# Reshaping a nanobody against a carrier domain

The target is a carrier domain-containing protein from the FCB group of bacteria, and the sequence used here may be just one domain of it. The binding site is largely helical, with loops from near both ends of the chain along its edges.

Target sequence: MATGTWEKLRMLVSKQFSIHQRHIKPDTNIYADLGADELDILNLSIRVEETFNIHIPNEKLATLRGRAEGIVALIATLSCEQRPARTLGTLNSQGK

Starting nanobody (VHH): EVQLVESGGGLVQAGGSLRLSCVASGIIISDSVMAWYRQPPGNERDWVATIVFDVKMYADSVKGRFTVSRDNAKNTLYLQMNSLEPEDTATYYCWDDERDIWGQGTLVTVSS

Co-folded model of the target and the binder:
Amino acid sequence: MATGTWEKLRMLVSKQFSIHQRHIKPDTNIYADLGADELDILNLSIRVEETFNIHIPNEKLATLRGRAEGIVALIATLSCEQRPARTLGTLNSQGK
Amino acid sequence: EVQLVESGGGLVQAGGSLRLSCVASGIIISDSVMAWYRQPPGNERDWVATIVFDVKMYADSVKGRFTVSRDNAKNTLYLQMNSLEPEDTATYYCWDDERDIWGQGTLVTVSS
Repeated sequence: MATGTWEKLRMLVSKQFSIHQRHIKPDTNIYADLGADELDILNLSIRVEETFNIHIPNEKLATLRGRAEGIVALIATLSCEQRPARTLGTLNSQGK
Repeated sequence: EVQLVESGGGLVQAGGSLRLSCVASGIIISDSVMAWYRQPPGNERDWVATIVFDVKMYADSVKGRFTVSRDNAKNTLYLQMNSLEPEDTATYYCWDDERDIWGQGTLVTVSS
């Protein structure tokens, strides 16, 4: 049910490359192991931006050609940096 | 039930070191993206470090001084903080991506 960033990335890659999620491991290289071309990388970046509600800076796009664990780390980092809705803990004025 | 409990905060002089712990219960942290955040007094919560499997990422302000790690046998996330500066004063929070839950925080105060 609830899925974190890693499982969501595996689902996106699984759908785009038509492989079962169980074959996508932290050391899986999207580019080298799955045969992605530059169009595949672009499409993946769009799906990632939409799914996680983030913007991937152009200088970070090369990360998508690497290992899946690096991609999920990038997504998690950008999510933390770019979500102004992280108002959660700052509004704990409730005194409990 | 799923809980994260931070500990290890306290008062330390500039240049000192502290190690924070975040003990998880109700989840297995080895498969999760986990992070440390901090909220300086009167400021918004800032990202500090993330660990994803064996990959560790750090905010620029802490690179080279802080190290995130985890002990899967103890289901515990750590933040080793070295060369502490007064600007590191904050409440530090542990966060789990899979459940989107936070610990209660542990206060670190760095005096000059």

Residues are numbered sequentially along each chain, not by an antibody scheme. None of these nanobodies has been made or assayed, so every structure and binding effect is a prediction.

In the starting model, the binder's CDR2 loop lies against target Trp6, Pro26 and the helix running through Glu69, Val72, Ala73 and Thr77. Binder framework residues Tyr37 and Trp47 meet target Cys80, while CDR3 reaches target Gly4 and Thr5. Each variant is built from the working design, meaning the best so far, and is compared with it.

## 1. Phe53→Tyr

The Phe53→Tyr mutant is predicted to bind far less avidly than the working design. In CDR2, Phe53 rests against target Trp6, Pro26 and Glu69. Tyrosine adds only a hydroxyl, yet the nanobody can no longer be placed reliably. The site may lack room for that group, or a hydrogen-bond partner for it. Phe53 stays.

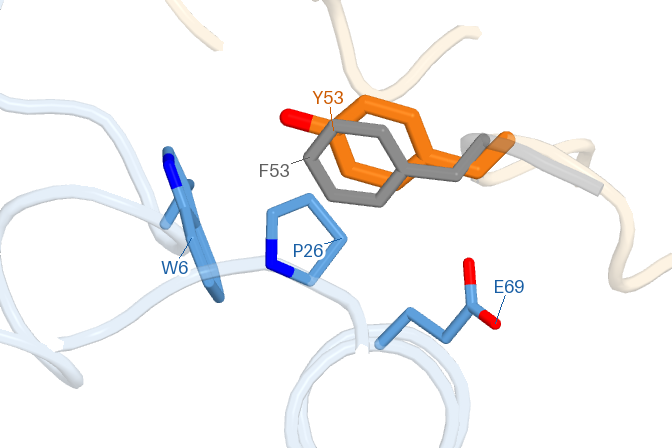
Phe53→Tyr beside target Trp6, Pro26 and Glu69, with the old side chain in gray, the new one in orange and target residues in blue. These views use one predicted model apiece and draw its polar contacts as dashes; the text follows the consensus of the predictions, so the two can differ.

## 2. Val52→Gly

The computed verdict on Val52→Gly is reduced binding. This CDR2 valine lies against target Val72 and Ala73, whereas glycine only grazes target Glu69. The nanobody shifts and finds other contacts, including binder Val33 with target Val72, but these apparently do not make up for the lost nonpolar side chain. Glycine may also loosen the loop, and it is not kept.

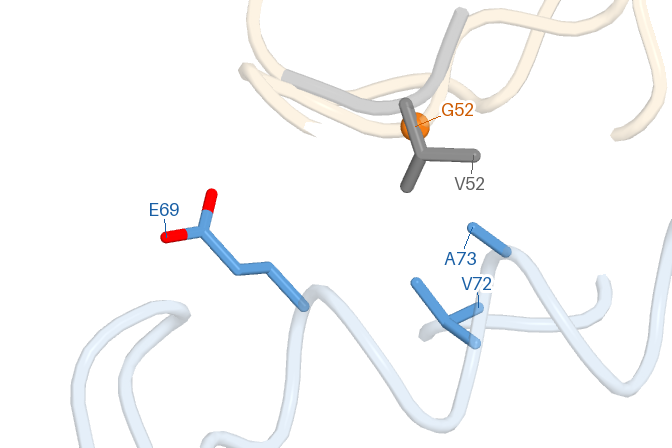
Val52→Gly with target Glu69, Val72 and Ala73.

## 3. Asp97→Tyr

If Asp97→Tyr is applied to the binder, binding is expected to fall sharply. Asp97, in CDR3, sits against target Gly4 and hydrogen-bonds to both the backbone and side chain of target Thr5. With tyrosine, no dependable binding arrangement emerges. A bulky ring probably cannot reproduce the close polar fit of a short carboxylate, so the working design retains Asp97.

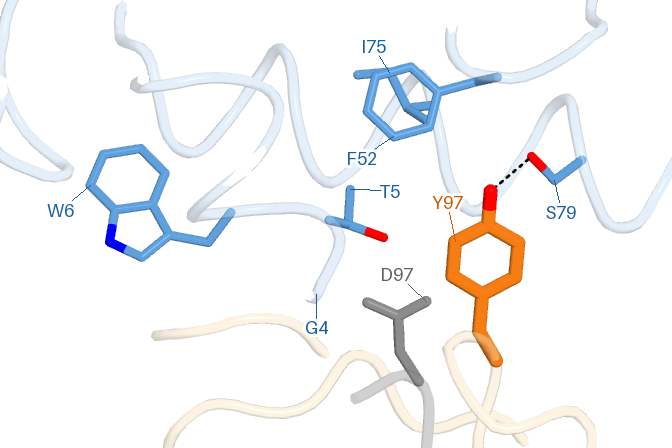
Asp97→Tyr among target residues including Gly4, Thr5 and Trp6.

## 4. Asp31→Val

The Asp31→Val mutant is predicted to bind much as the working design does. In CDR1, Asp31 merely brushes target Trp6, and valine makes no lasting contact. Trading a charge for a hydrophobic group seems to matter little where neither engages the target. Asp31 remains.

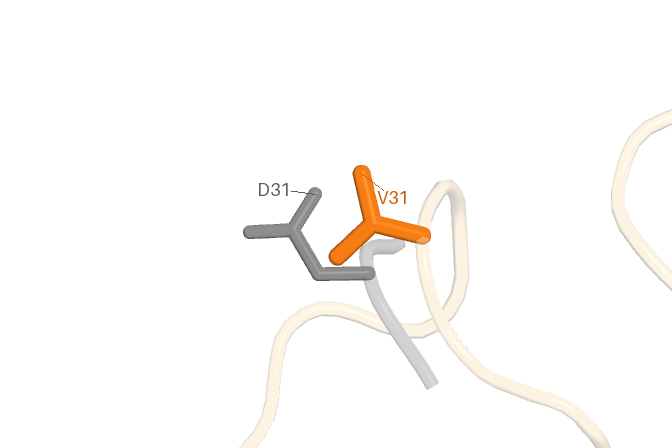
Asp31→Val, with no target residue near enough to be drawn.

## 5. Phe53→Lys

For Phe53→Lys, the prediction is greatly reduced binding. The aromatic ring that meets target Trp6, Pro26 and Glu69 gives way to a flexible, charged chain, and the model finds no convincing complex. Lysine could in principle pair with that glutamate, but a nearby opposite charge appears to be no replacement for the ring's packing. The variant is discarded.

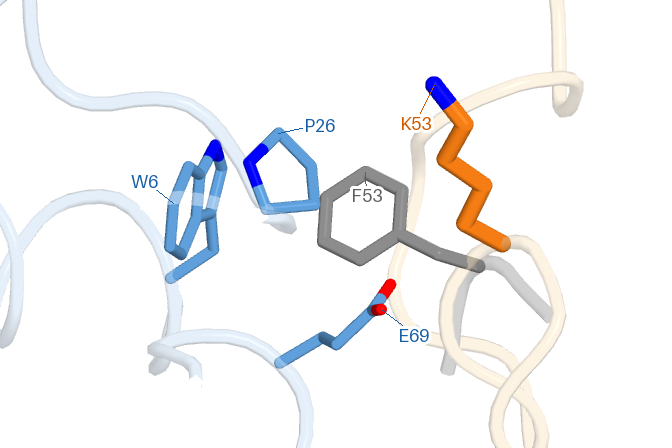
Phe53→Lys with target Trp6, Pro26 and Glu69.

## 6. Ile28→Thr

With Ile28→Thr in the binder, predicted binding stays about flat. Neither residue at this CDR1 position keeps in touch with the target, so the smaller, more polar side chain has no evident interaction to gain or lose. The working design is unchanged.

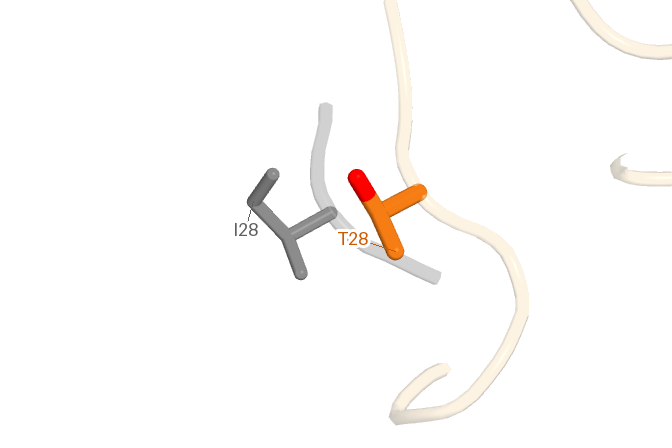
Ile28→Thr, with no target residue within drawing range.

## 7. Asp54→Ser

The Asp54→Ser mutant is expected to bind more avidly than the working design. Asp54, in CDR2, makes only glancing contact with target Glu69, and both carry a negative charge. With serine the nanobody repositions, and residue 54 hydrogen-bonds to that glutamate through both backbone and side chain. The likely benefit is that a repelling carboxylate becomes a hydrogen-bond donor. Ser54 enters the working design.

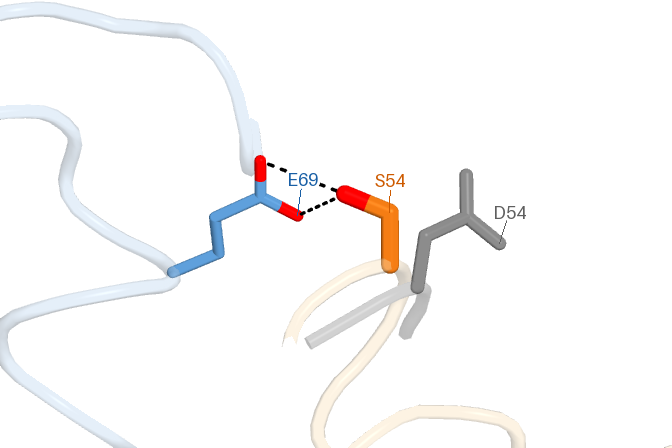
Asp54→Ser beside target Glu69.

## 8. Val52→Ala

The modelled verdict on Val52→Ala is improved binding. Valine touches target Val72 and Ala73. Alanine keeps the Ala73 contact, while the neighboring binder Phe53 now reaches Val72. A methyl group may be small enough to let CDR2 settle against the helix while still providing packing that glycine cannot, although the glycine variant has Asp54 rather than Ser54. Ala52 is carried forward alongside Ser54.

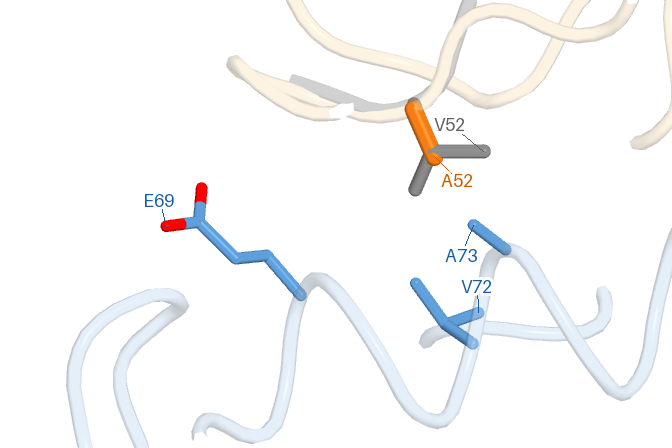
Val52→Ala with target Glu69, Val72 and Ala73.

## 9. Ser54→Arg, Glu98→Asn and Asp100→Ser

If Ser54→Arg, Glu98→Asn and Asp100→Ser are applied together, binding is predicted to stay roughly level. Arg54 keeps the backbone hydrogen bond to target Glu69 and forms a salt bridge with it, but also approaches the like charge of target Arg67.

In CDR3, Asn98 loses the backbone hydrogen bond from Glu98 to target Thr3. Ser100 exchanges a salt bridge with target Arg83 for a bond between its backbone and that of target Thr90. The nanobody shifts, and its Trp95 meets target Leu88. Gains and losses may cancel, or each may be small. None of the substitutions is kept.

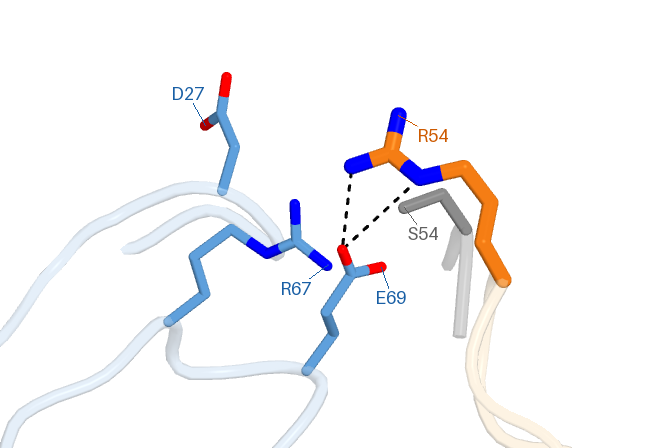
Ser54→Arg with target Asp27, Arg67 and Glu69.

## 10. Phe53→Glu

The Phe53→Glu mutant is computed to bind far more weakly than the working design. Phe53 now contacts target Val72 as well as Trp6, Pro26 and Glu69, and the glutamate variant has no trustworthy placement. A carboxylate is probably costly to bury on this largely nonpolar patch, especially near the target's own glutamate. Phe53 is retained.

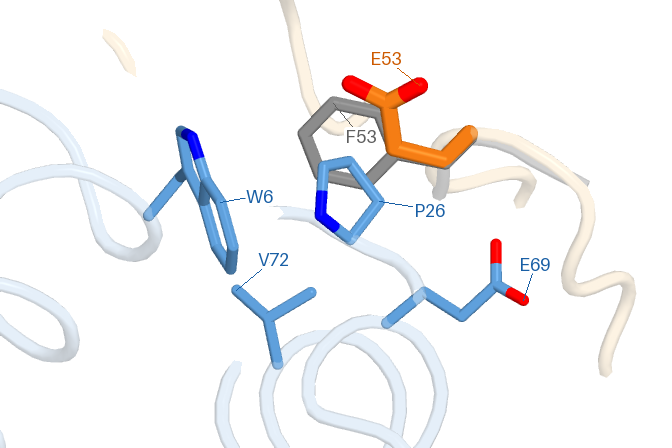
Phe53→Glu overlaid on the working design's pose, with target Trp6, Pro26, Glu69 and Val72.

## 11. Phe53→Gly

The predicted verdict on Phe53→Gly is a large loss of binding. Glycine leaves no side chain to meet target Trp6, Pro26, Glu69 and Val72, and the geometry of the complex becomes uncertain. Because this substitution adds neither charge nor bulk, it suggests that the ring itself contributes, though extra loop flexibility could also play a part. The variant is dropped.

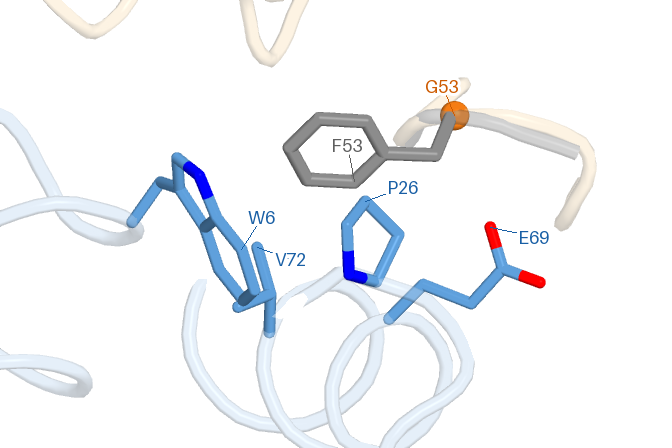
Phe53→Gly with target Trp6, Pro26, Glu69 and Val72.

## 12. Glu98→Asp

If the binder takes Glu98→Asp, modelled binding hardly moves. Aspartate keeps the charge on a shorter chain. The nanobody shifts, and the backbone hydrogen bond to target Thr3 gives way to faint contact with target Ala2, Thr3 and Gly4. That bond, close to the end of the target chain, seems to be worth little. Glu98 stays.

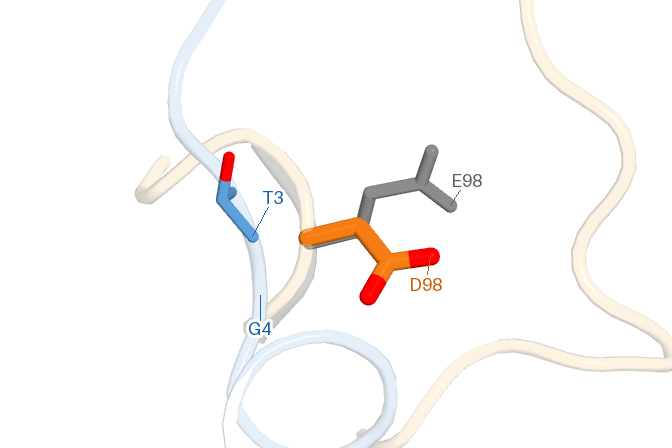
Glu98→Asp beside target Thr3 and Gly4.

## 13. Thr50→Val, Phe53→Ala and Asp100→Ser

The mutant combining Thr50→Val, Phe53→Ala and Asp100→Ser is expected to bind far less avidly than the working design. It removes the CDR2 hydroxyl that bonds to target Thr77, the ring beside target Trp6 and Pro26, and the charge paired with target Arg83. No well-defined complex results. Losing the ring is a plausible cause, given the other substitutions at 53, but this variant cannot apportion the effect. Nothing is carried forward.

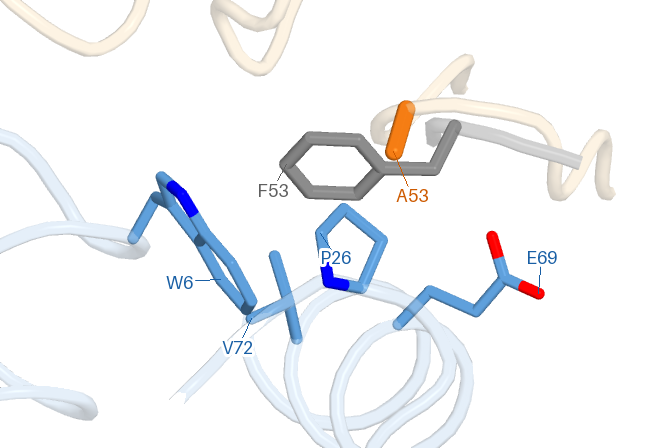
Phe53→Ala with target Trp6, Pro26, Glu69 and Val72.

## 14. Asp100→Val

The computed verdict on Asp100→Val is essentially unchanged binding. The salt bridge to target Arg83 disappears, valine finds no stable partner, and the nanobody shifts. Surface salt bridges often yield little net benefit because water solvates the separated charges well, which may be the case here. Asp100 remains.

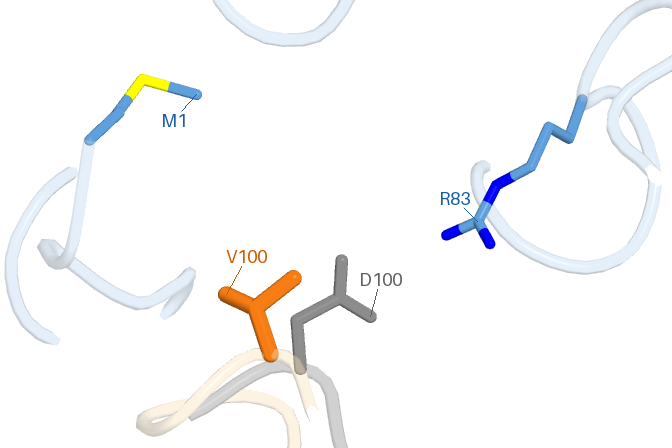
Asp100→Val with target Met1 and Arg83.

## 15. Ala52→Leu

If Ala52→Leu is applied, predicted binding goes down. Leucine touches target Glu69 and Val72 in place of Ala73, the nanobody moves, and binder Phe53 loses its contact with Val72. The larger side chain probably wedges CDR2 out of position, consistent with alanine faring better than valine. Ala52 is retained.

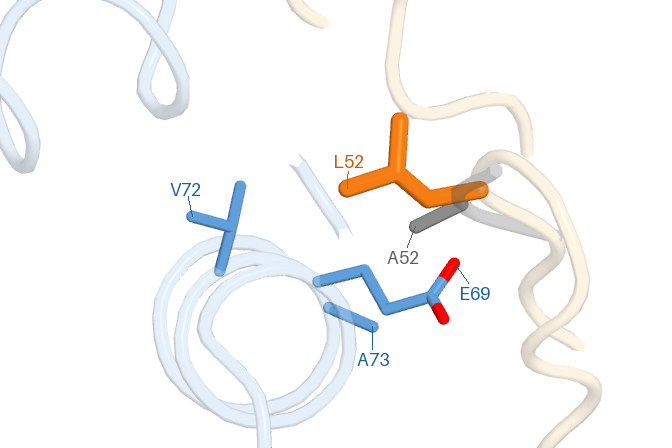
Ala52→Leu with target Glu69, Val72 and Ala73.

## 16. Ser30→Arg, Val55→Phe and Arg99→His

The mutant carrying Ser30→Arg, Val55→Phe and Arg99→His is predicted to bind more avidly than the working design. In CDR2, Val55 touches target Glu69 and Ala73, while phenylalanine also covers target Leu64, Arg67 and Gly70. A glycine in a helix can leave a shallow hollow that suits a flat ring. Position 30 in CDR1 has no persistent contact before or after, and position 99 in CDR3 gains only a light touch on target Gln94.

Elsewhere, binder Thr50, Met57 and Asp97 gain packing against target Ala73, Leu74 and Ala76, respectively, while binder Phe53 loses target Val72. The contacts point to Phe55, but no variant tests it alone, so the gain belongs to the set. All three substitutions join the working design.

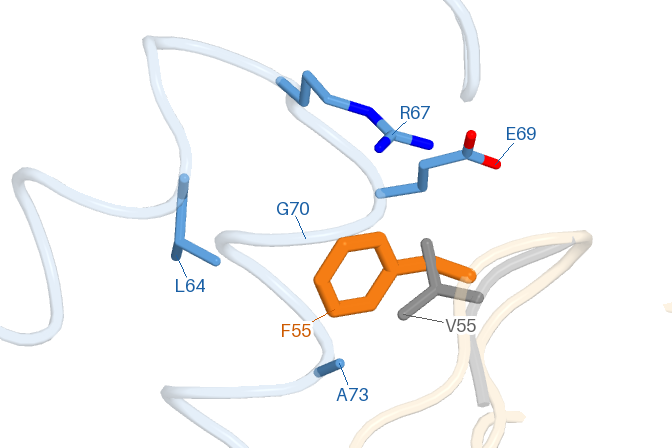
Val55→Phe with target Leu64, Arg67, Glu69, Gly70 and Ala73.

## 17. Ile101→Leu

For Ile101→Leu, the prediction is little or no change in binding. Ile101, in CDR3, leans on target Ser93, whereas its isomer holds no steady contact. Binder Glu98 meanwhile comes to rest against target Gly4. These loop contacts may be minor or may offset each other. Ile101 stays.

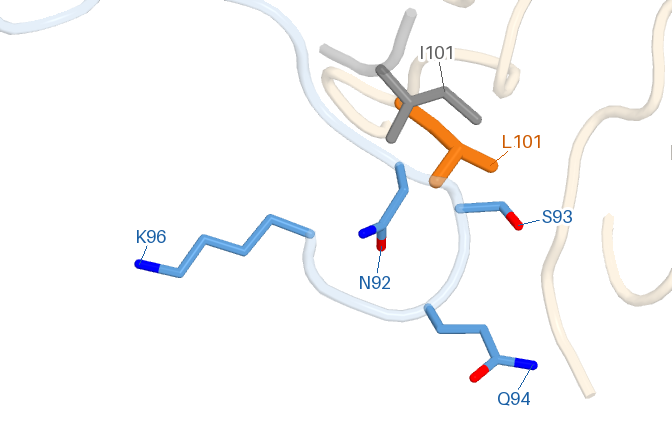
Ile101→Leu with target Asn92, Ser93, Gln94 and Lys96.

## 18. His99→Phe

If His99→Phe is applied to the binder, binding is expected to stay about flat. Histidine skims target Gln94, while phenylalanine lies against target Ala2. A small residue at a presumably mobile chain end probably offers the ring little to hold. His99 remains.

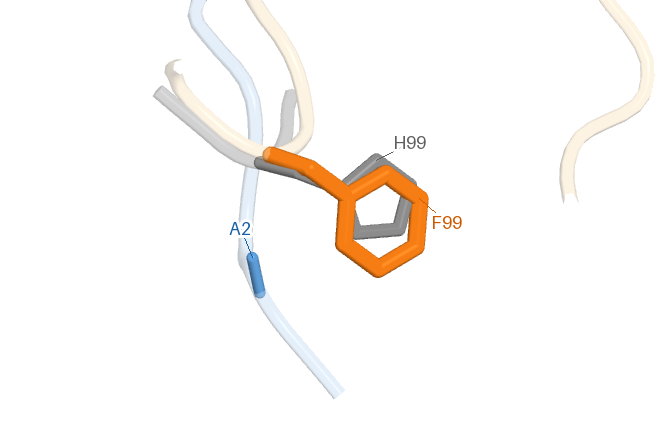
His99→Phe beside target Ala2.

## The resulting design

The best design overall is variant 16, which carries Ser30→Arg, Val52→Ala, Asp54→Ser, Val55→Phe and Arg99→His. It is predicted to bind far better than the starting nanobody, and its interface is modelled with confidence.

Final sequence: EVQLVESGGGLVQAGGSLRLSCVASGIIIRDSVMAWYRQPPGNERDWVATIAFSFKMYADSVKGRFTVSRDNAKNTLYLQMNSLEPEDTATYYCWDDEHDIWGQGTLVTVSS

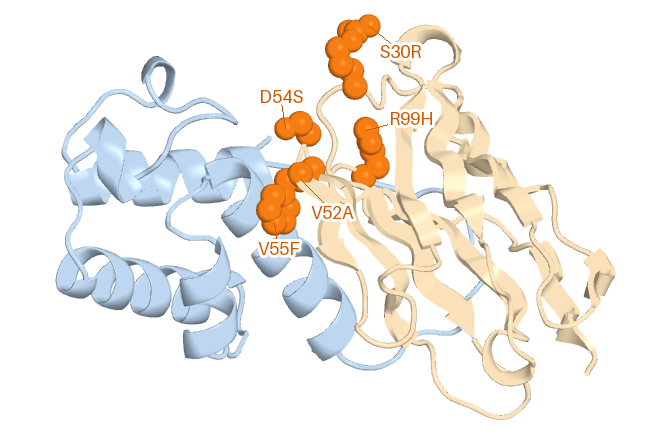
The whole final complex, with the target in pale blue, the binder in pale orange and side chains that differ from the start as orange spheres.

## What this target wants from a binder

The predictions favor a CDR2 fitted closely to the target helix from Glu69 to Thr77. Binder position 53 calls for phenylalanine against target Trp6 and Pro26, since every replacement tried, even tyrosine, gives a far worse variant. Position 52 does best with alanine facing target Ala73, and position 54 with a hydrogen-bond donor such as serine for target Glu69. Phenylalanine at 55 broadens the contact, though its support comes only from a combined variant.

In CDR3, the models favor keeping the short, polar Asp97 against target Thr5. Binder Val33, Tyr37, Trp47, Thr50, Met57, Trp95 and Trp102 also line the interface, but their individual importance is untested. The substitutions tried singly at binder positions 28, 31 and 98 to 101 make little predicted difference, even when a salt bridge is lost.

The predictions argue against altering the ring at 53, placing glycine or a bulky side chain at 52, setting a negative charge at 54 beside target Glu69, or putting a large aromatic residue at 97.